Biochemist: How does a small helical binder grip a surface where aromatic and aliphatic side chains lie among lysines, arginines and glutamates? That is the problem at this site on a phage-related protein from candidate phyla bacteria.

The target is: MKVIYYFTRSGRKPVFEFIEEQGEKEQAKIYRNISMLREQGYMLHRPHAAKITEKIYELRVEAVQDNFRILYYFNFGERVVLLHAFKKKTQKLNRSDIETAENRMKDFIERIEKGEVII

The starting minibinder is: MEEVLKDPFHRHFYELMMRVARKYPEAARRAAEAYRQAVAAGKTDEEVLEAMMEAFFDFMPELERRENQ

The two are predicted to dock like this:
């Protein structure tokens, strides 16, 4: 599986930027869990991943001081696209986090279909 | 090794290890040992990088496990 960062129309990579803001131990834990996703793809399941909607999945990162979530989807061609990352403050995902990921997925799919993004 | 680092995912891992190596000399030693063992075993550059990262992360989870127990 190839791991792709979603990027905005201006070229920003929100998930990459979020990871870079974290401490070094936290970054290592996040990258470790992304590595599991790269290796296992659809087969990655609880406790490390869960399906959130029909197309959106959640990667769970339990670190020293913080719990992180990365929302992602599977694109055609054995690609996994990282859409949105955040610190988990409560047990439930906020509706706004899910909506952000869905909007980014929709944006990326549209741009890929138009040939504006190649992954 | 250079071809493996064309993947942004692998590049970010490698860069993280290089940034922290001076701060975590034990993790760096474990990664260097993993490198030598993987090369001696004839593993691919991707397998070598993954072995290094796993060795590095084993040190960090050990510290975390002490805190979580």
């Amino acid at each position: 599986m190839k791991v792709i960062y979603y990027f905005t129309r201006s070229g920003r990579k929100p998930v990459f930027e979020f990871i870079e803001e974290q401490g070094e131990k936290e970054q290592a834990k996040i990258y470790r869990n992304i590595s599991m996703l790269r290796e296992q793809g659809y087969m990655l399941h609880r406790p490390h991943a869960a399906k959130i909607t029909e197309k959106i999945y959640e990667l769970r990162v339990e670190a020293v001081q913080d719990n992180f979530r990365i929302l992602y989807y599977f694109n055609f061609g054995e690609r996994v696209v990282l859409l949105h990352a955040f610190k988990k403050k409560t047990q439930k995902l906020n509706r706004s986090d899910i909506e952000t990921a869905e909007n980014r997925m929709k944006d990326f799919i549209e741009r890929i279909e138009k040939g504006e993004v190649i992954i | 090794m250079e071809e493996v680092l064309k993947d942004p995912f692998h590049r970010h891992f490698y860069e993280l290890m290089m940034r922290v190596a001076r701060k975590y000399p034990e993790a760096a030693r474990r990664a260097a040992e993993a490198y030598r063992q993987a090369v001696a075993a004839g593993k691919t550059d991707e397998e070598v990088l993954e072995a290094m990262m796993e060795a590095f992360f084993d040190f960090m989870p050990e510290l975390e496990r002490r805190e979580n127990q």

Structural biologist: Its second and fourth helices face the site. Every structure and every change in binding here is computed from modelled interfaces, and none is measured.

Biochemist: Take the binder's histidine 12 to leucine. The histidine hydrogen-bonds to target Tyr5 and packs against Tyr5, Phe16 and Tyr31.

Structural biologist: That is computed to be unfavorable, so the starting sequence remains the working design. The mutant has no reliable docked position. Leucine offers neither a flat ring nor a hydrogen-bonding group, and either might matter among these aromatics.

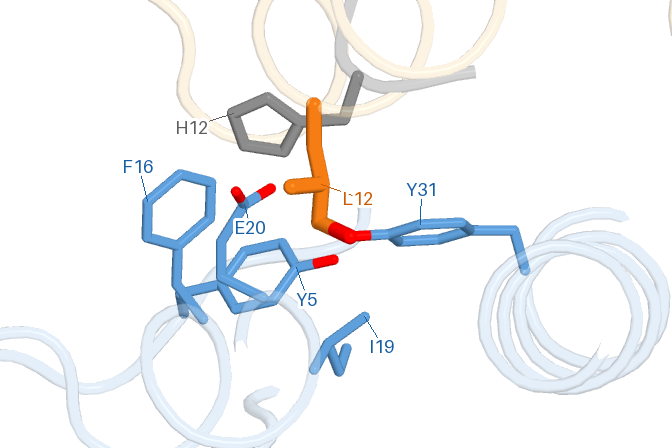
Histidine 12 to leucine near target Tyr5, Phe16 and Tyr31, with the old side chain gray, the new one orange and target residues blue. Throughout, dashed lines are the polar contacts of just the one model drawn; a bond that most other predictions lack is treated as absent in the text.

Biochemist: And histidine 12 to tyrosine, facing the same target rings?

Structural biologist: Also unfavorable in the computation, with no dependable placement. Tyrosine can hydrogen-bond, but its longer reach may not fit the space.

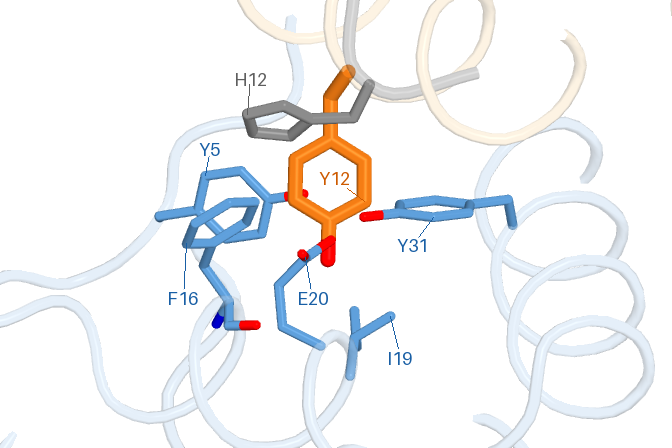
Histidine 12 to tyrosine, overlaid on the earlier pose beside target Tyr5, Phe16 and Tyr31.

Biochemist: Binder Phe13 rests against target Tyr31 and Ser35. What about phenylalanine 13 to arginine?

Structural biologist: This replacement is computed to be favorable and enters the working design. Arg13 still packs on Tyr31 and adds a hydrogen bond to Ser35, while binder Pro8 now meets target Tyr5. Arginine probably suits a spot with both a ring to lie against and a hydroxyl to satisfy.

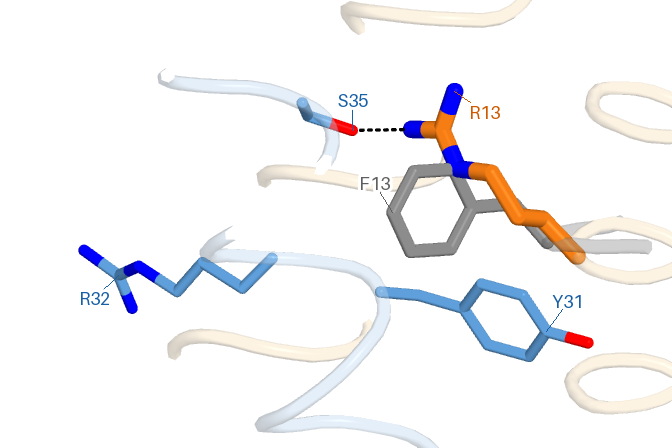
Phenylalanine 13 to arginine, with target Tyr31, Arg32 and Ser35.

Biochemist: In this working design, His12 packs against target Tyr5 and Phe16. What does histidine 12 to phenylalanine do?

Structural biologist: It is computed to be strongly unfavorable, and no convincing complex emerges. A ring alone is evidently insufficient. Together with leucine and tyrosine, this suggests that histidine's compact shape and polar nitrogens both matter.

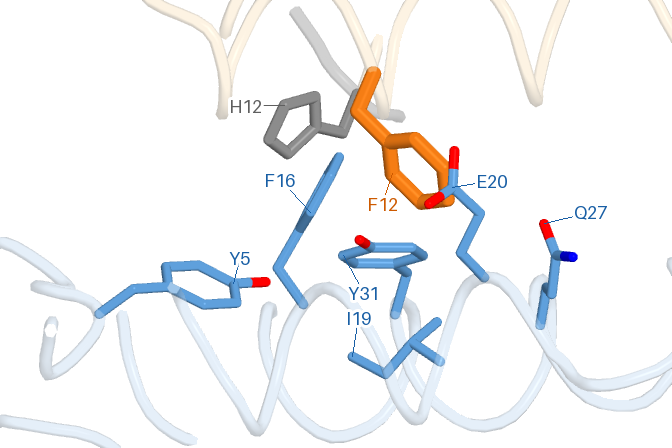
Histidine 12 to phenylalanine among target Tyr5, Phe16, Gln27 and Tyr31.

Biochemist: Binder Arg19 forms a salt bridge with target Glu20 and a hydrogen bond to Gln27. Suppose we change arginine 19 to leucine.

Structural biologist: The computed effect is very unfavorable, and the binder's position becomes uncertain. Leucine may be an awkward, greasy bulk beside those polar groups, though this doesn't establish that arginine is required.

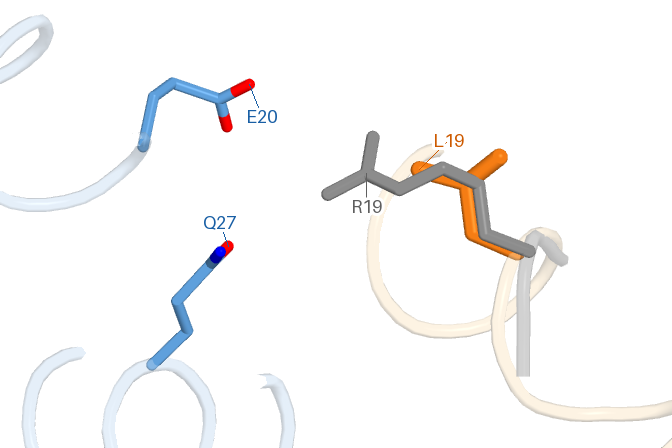
Arginine 19 to leucine, overlaid on the earlier pose near target Glu20 and Gln27.

Biochemist: Now arginine 19 to asparagine, tyrosine 24 to phenylalanine and phenylalanine 57 to glutamine together. Arg19 has those same partners, Tyr24 grazes target Lys25, and Phe57 sits on target Ala28.

Structural biologist: The set is computed to be highly unfavorable, without a trustworthy binding mode. Losing nonpolar cover over Ala28 could contribute, but this mutant cannot separate the replacements.

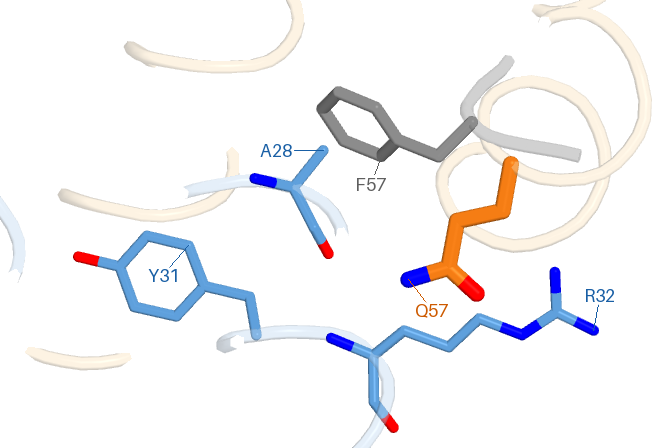
Phenylalanine 57 to glutamine, overlaid on the earlier pose with target Ala28, Tyr31 and Arg32.

Biochemist: Consider phenylalanine 9 to tyrosine, leucine 16 to methionine and tyrosine 24 to aspartate. On the target, Phe9 contacts Val3, Tyr31, Ile34 and Arg38, Leu16 contacts Gln27, Ala28 and Tyr31, and Tyr24 brushes Lys25.

Structural biologist: Strongly unfavorable by the computation, and the model cannot place the binder with confidence. A hydroxyl in a largely nonpolar patch, or a more flexible chain at 16, might disturb the packing. No single replacement can be blamed.

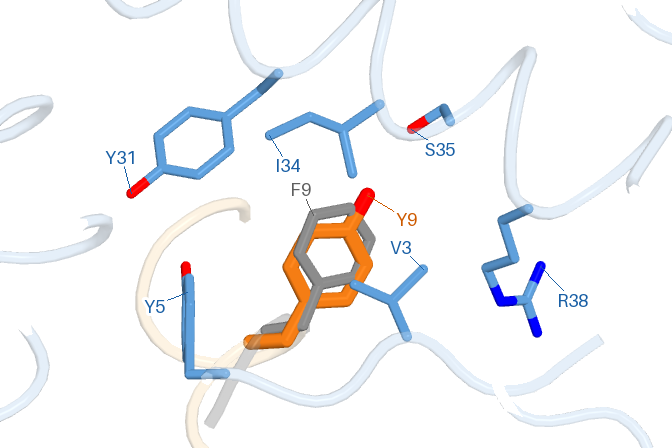
Phenylalanine 9 to tyrosine, overlaid on the earlier pose near target Val3, Tyr31, Ile34 and Arg38.

Biochemist: What of arginine 19 to alanine, glutamate 46 to lysine and proline 61 to isoleucine? Arg19 engages target Glu20 and Gln27, Glu46 pairs with target Arg38, and Pro61 makes no consistent contact.

Structural biologist: This combination is computed to be strongly favorable and becomes the working design. Ala19 only skims target Glu24, Lys46 hardly reaches Arg38, and Ile61 packs against target Arg32. Binder Phe56 gains target Ala28 and Phe57 gains Tyr31. Against that, binder Asp58 loses its bridge to Arg32, Glu64 leaves target Lys25, and Arg13 comes near the like-charged Arg38.

Removing a proline may let the fourth helix seat better, although no replacement is isolated. The original salt bridges from 19 and 46 are dispensable in this setting.

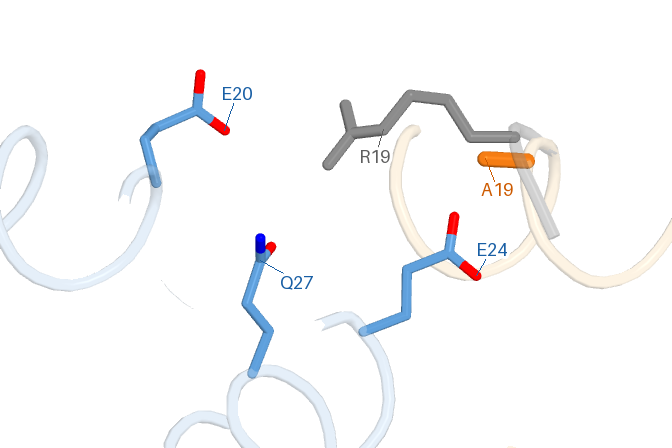
Arginine 19 to alanine, with target Glu20, Glu24 and Gln27.

Biochemist: Binder His10 makes only glancing contact with target Arg38. How does histidine 10 to glutamine fare?

Structural biologist: It is computed to be unfavorable. Gln10 touches Arg38 just as lightly, and binder Ile61 loses its packing on target Arg32. The local contacts don't explain the result.

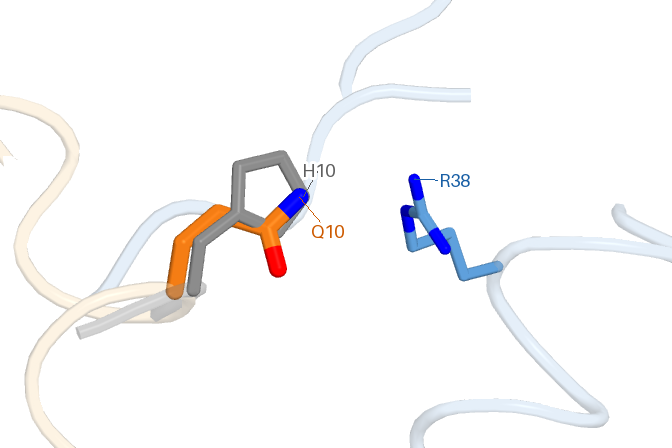
Histidine 10 to glutamine beside target Arg38.

Biochemist: Next, histidine 12 to glutamine, arginine 13 to methionine and leucine 16 to phenylalanine. On the target, His12 hydrogen-bonds to Tyr5 amid the aromatics, Arg13 engages Tyr31 and Ser35, and Leu16 touches Glu24, Gln27, Ala28 and Tyr31.

Structural biologist: The computation makes this very unfavorable and yields no credible docking. Methionine cannot reproduce arginine's bond to Ser35, and phenylalanine may crowd position 16, but their effects are entangled with the change at 12.

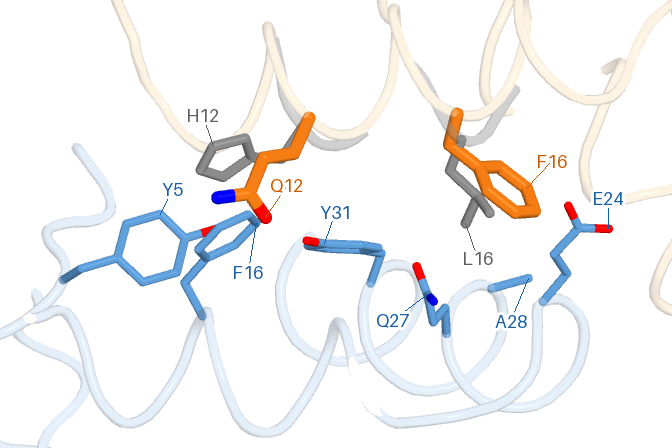
Leucine 16 to phenylalanine and histidine 12 to glutamine, overlaid on the earlier pose near target Tyr5, Phe16, Ala28 and Tyr31.

Biochemist: Binder Ile61 lies against target Arg32. And isoleucine 61 to glutamate?

Structural biologist: That one is computed to be favorable, and the working design takes it up. Glu61 forms a salt bridge with Arg32, as binder Glu54 and Asp58 now do too, and binder Glu64 regains its packing on target Lys25. An acidic cluster probably complements this arginine better than nonpolar contact does.

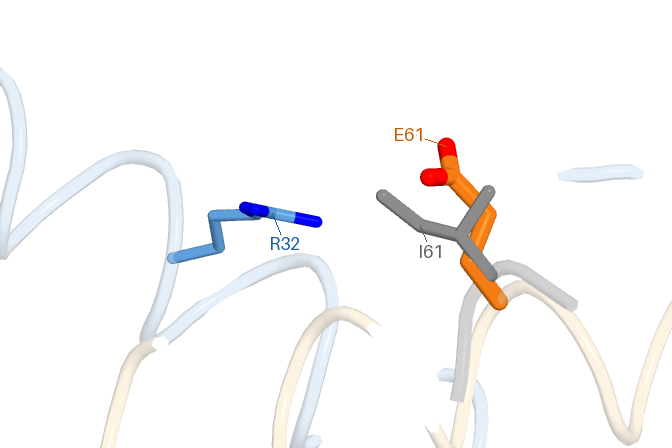
Isoleucine 61 to glutamate beside target Arg32.

Biochemist: Take histidine 12 to glutamine, lysine 46 to glutamate and glutamate 50 to arginine. His12 has its bond to target Tyr5 and its aromatic packing. Lys46 grazes target Arg38, while Glu50 pairs with Arg38 but sits near target Glu39.

Structural biologist: Overall, the mutant is computed to be unfavorable. Yet Gln12 hydrogen-bonds to target Tyr5, Tyr31 and the Phe16 backbone, Glu46 pairs with Arg38, and Arg50 pairs with Glu39. Meanwhile binder Phe9 trades Tyr31 for Tyr5, and Glu64 loses its packing on target Lys25. The new polar contacts may not repay the altered packing, and the responsible replacement is unknown.

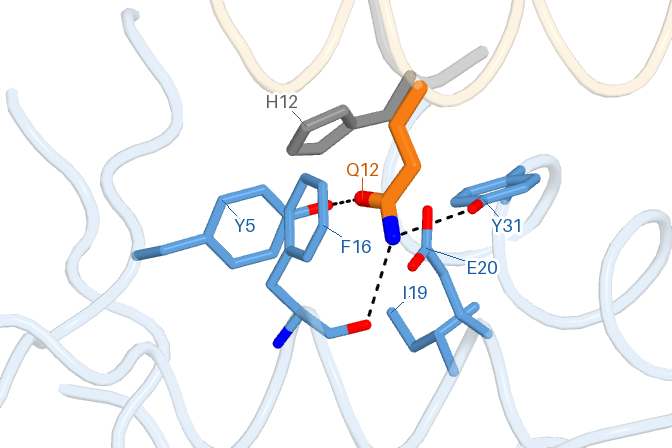
Histidine 12 to glutamine, with target Tyr5, Phe16 and Tyr31.

Biochemist: In the current working design, His10 packs on target Arg38. What happens with histidine 10 to tyrosine?

Structural biologist: A large unfavorable change is computed. Tyr10 scarcely touches Arg38, and binder His12 loses contact with target Tyr31. The bigger ring may shift the helix, but that wouldn't account for glutamine, so the preference for histidine stays partly unexplained.

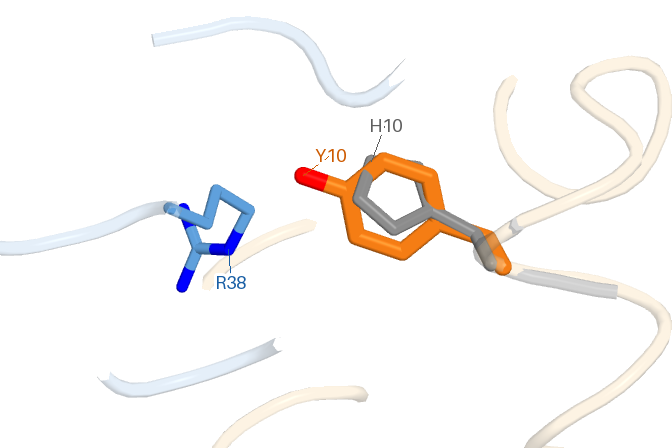
Histidine 10 to tyrosine beside target Arg38.

Biochemist: And phenylalanine 57 to glutamine alone? The ring now covers target Ala28, Tyr31 and Arg32.

Structural biologist: It is computed to be strongly unfavorable, leaving no well-defined complex. This time the replacement is isolated. A flexible amide probably cannot substitute for a broad nonpolar face against the target helix.

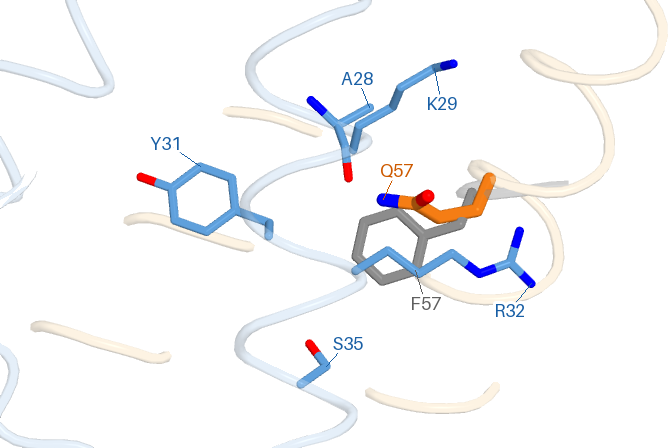
Phenylalanine 57 to glutamine, overlaid on the earlier pose with target Ala28, Tyr31 and Arg32.

Biochemist: What about phenylalanine 9 to glutamate, arginine 13 to glutamine and phenylalanine 57 to tyrosine? On the target, Phe9 touches Val3, Tyr31, Ile34 and Arg38, Arg13 engages Tyr31 and Ser35, and Phe57 spans Ala28, Tyr31 and Arg32.

Structural biologist: Together they are computed to be very unfavorable. Glu9 shifts to target Tyr5 and Phe16, Gln13 keeps Tyr31 without the Ser35 bond, and Tyr57 loses Ala28. Binder His12 swaps its hydrogen bond from Tyr5 to Tyr31, while Pro8 and His10 lose their packing. The interface seems to rearrange, perhaps because a charge suits the Phe9 patch poorly, though any of the replacements could contribute.

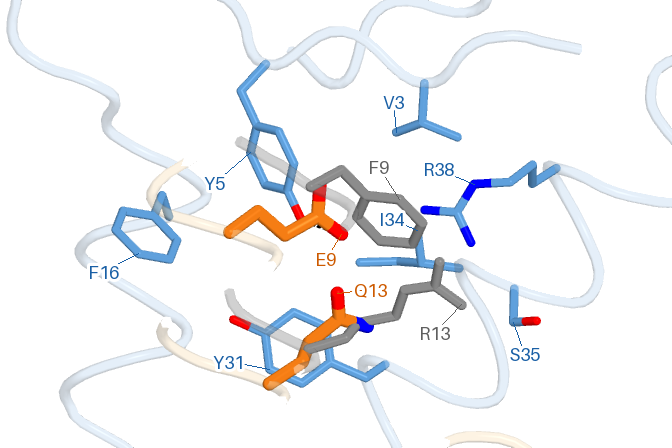
Phenylalanine 9 to glutamate and arginine 13 to glutamine, near target Val3, Tyr5, Tyr31, Ile34 and Ser35.

Biochemist: Binder Glu67 forms a salt bridge with target Lys25. How about glutamate 67 to arginine?

Structural biologist: The reversal is strongly unfavorable in the computation, and the binding position is unresolved. It likely turns attraction to Lys25 into repulsion.

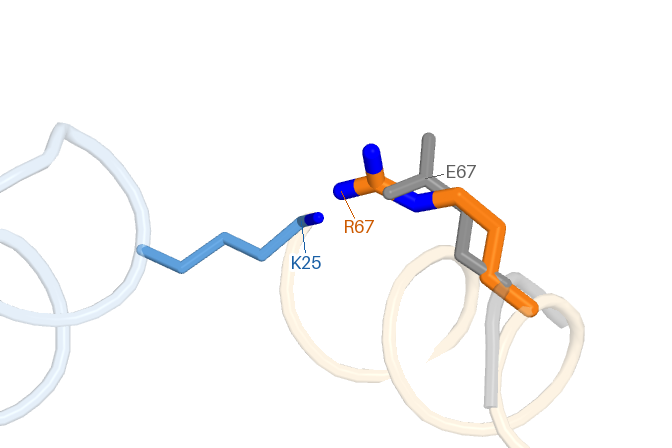
Glutamate 67 to arginine, overlaid on the earlier pose beside target Lys25.

Biochemist: Then arginine 13 to glutamine, aspartate 58 to valine and methionine 60 to glutamate. On the target, Arg13 contacts Tyr31 and Ser35, Asp58 pairs with Arg32, and Met60 packs against Glu24, Lys25 and Ala28.

Structural biologist: This mutant is computed to be highly unfavorable, with no reliable arrangement. Valine cannot form the salt bridge, and Glu60 would bring negative charge toward Glu24. Both are plausible costs, inseparable here from the change at 13.

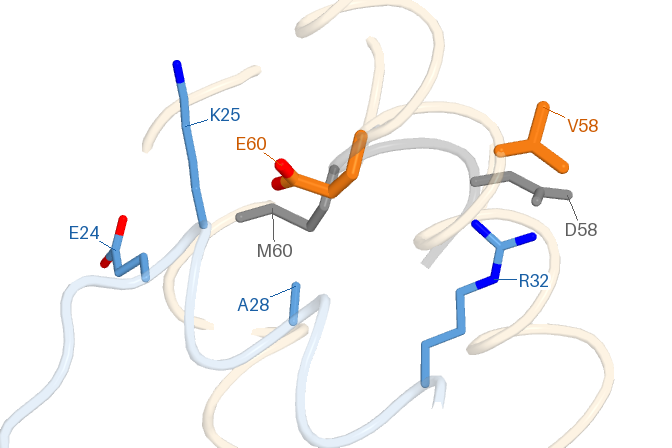
Methionine 60 to glutamate and aspartate 58 to valine, overlaid on the earlier pose with target Glu24, Lys25, Ala28 and Arg32.

Biochemist: Which design comes out best overall?

Structural biologist: The one carrying Arg13, Ala19, Lys46 and Glu61. Its modelled interface is confident, and its predicted binding is far better than the start's.

Its sequence is: MEEVLKDPFHRHRYELMMAVARKYPEAARRAAEAYRQAVAAGKTDKEVLEAMMEAFFDFMEELERRENQ

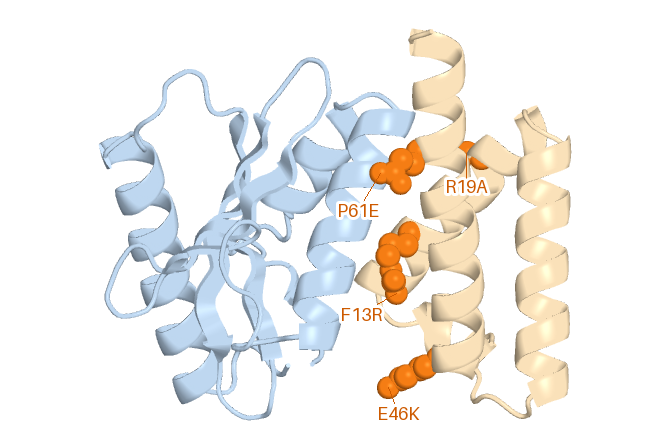
The final complex, with the target pale blue, the binder pale orange and side chains that differ from the start as orange spheres.

Biochemist: So what does this target want from a binder?

Structural biologist: The predictions favor nonpolar packing around target Ala28 and Tyr31, supplied by binder Phe9, Leu16, Phe57 and Met60. Only Phe57 among these is tested alone. They favor histidine at 12 among the target's aromatics, histidine at 10 by its Arg38, and arginine at 13 to lie on its Tyr31 and hydrogen-bond to Ser35. Along the fourth helix they favor acids: binder positions 54, 58 and 61 around target Arg32, 64 by Lys29, and 67 by Lys25.

They disfavor leucine or larger rings at 12, glutamine or tyrosine at 10, leucine at 19, glutamine at 57 and arginine at 67. Extra salt bridges and hydrogen bonds are no guarantee of better predicted binding, especially when the central packing shifts.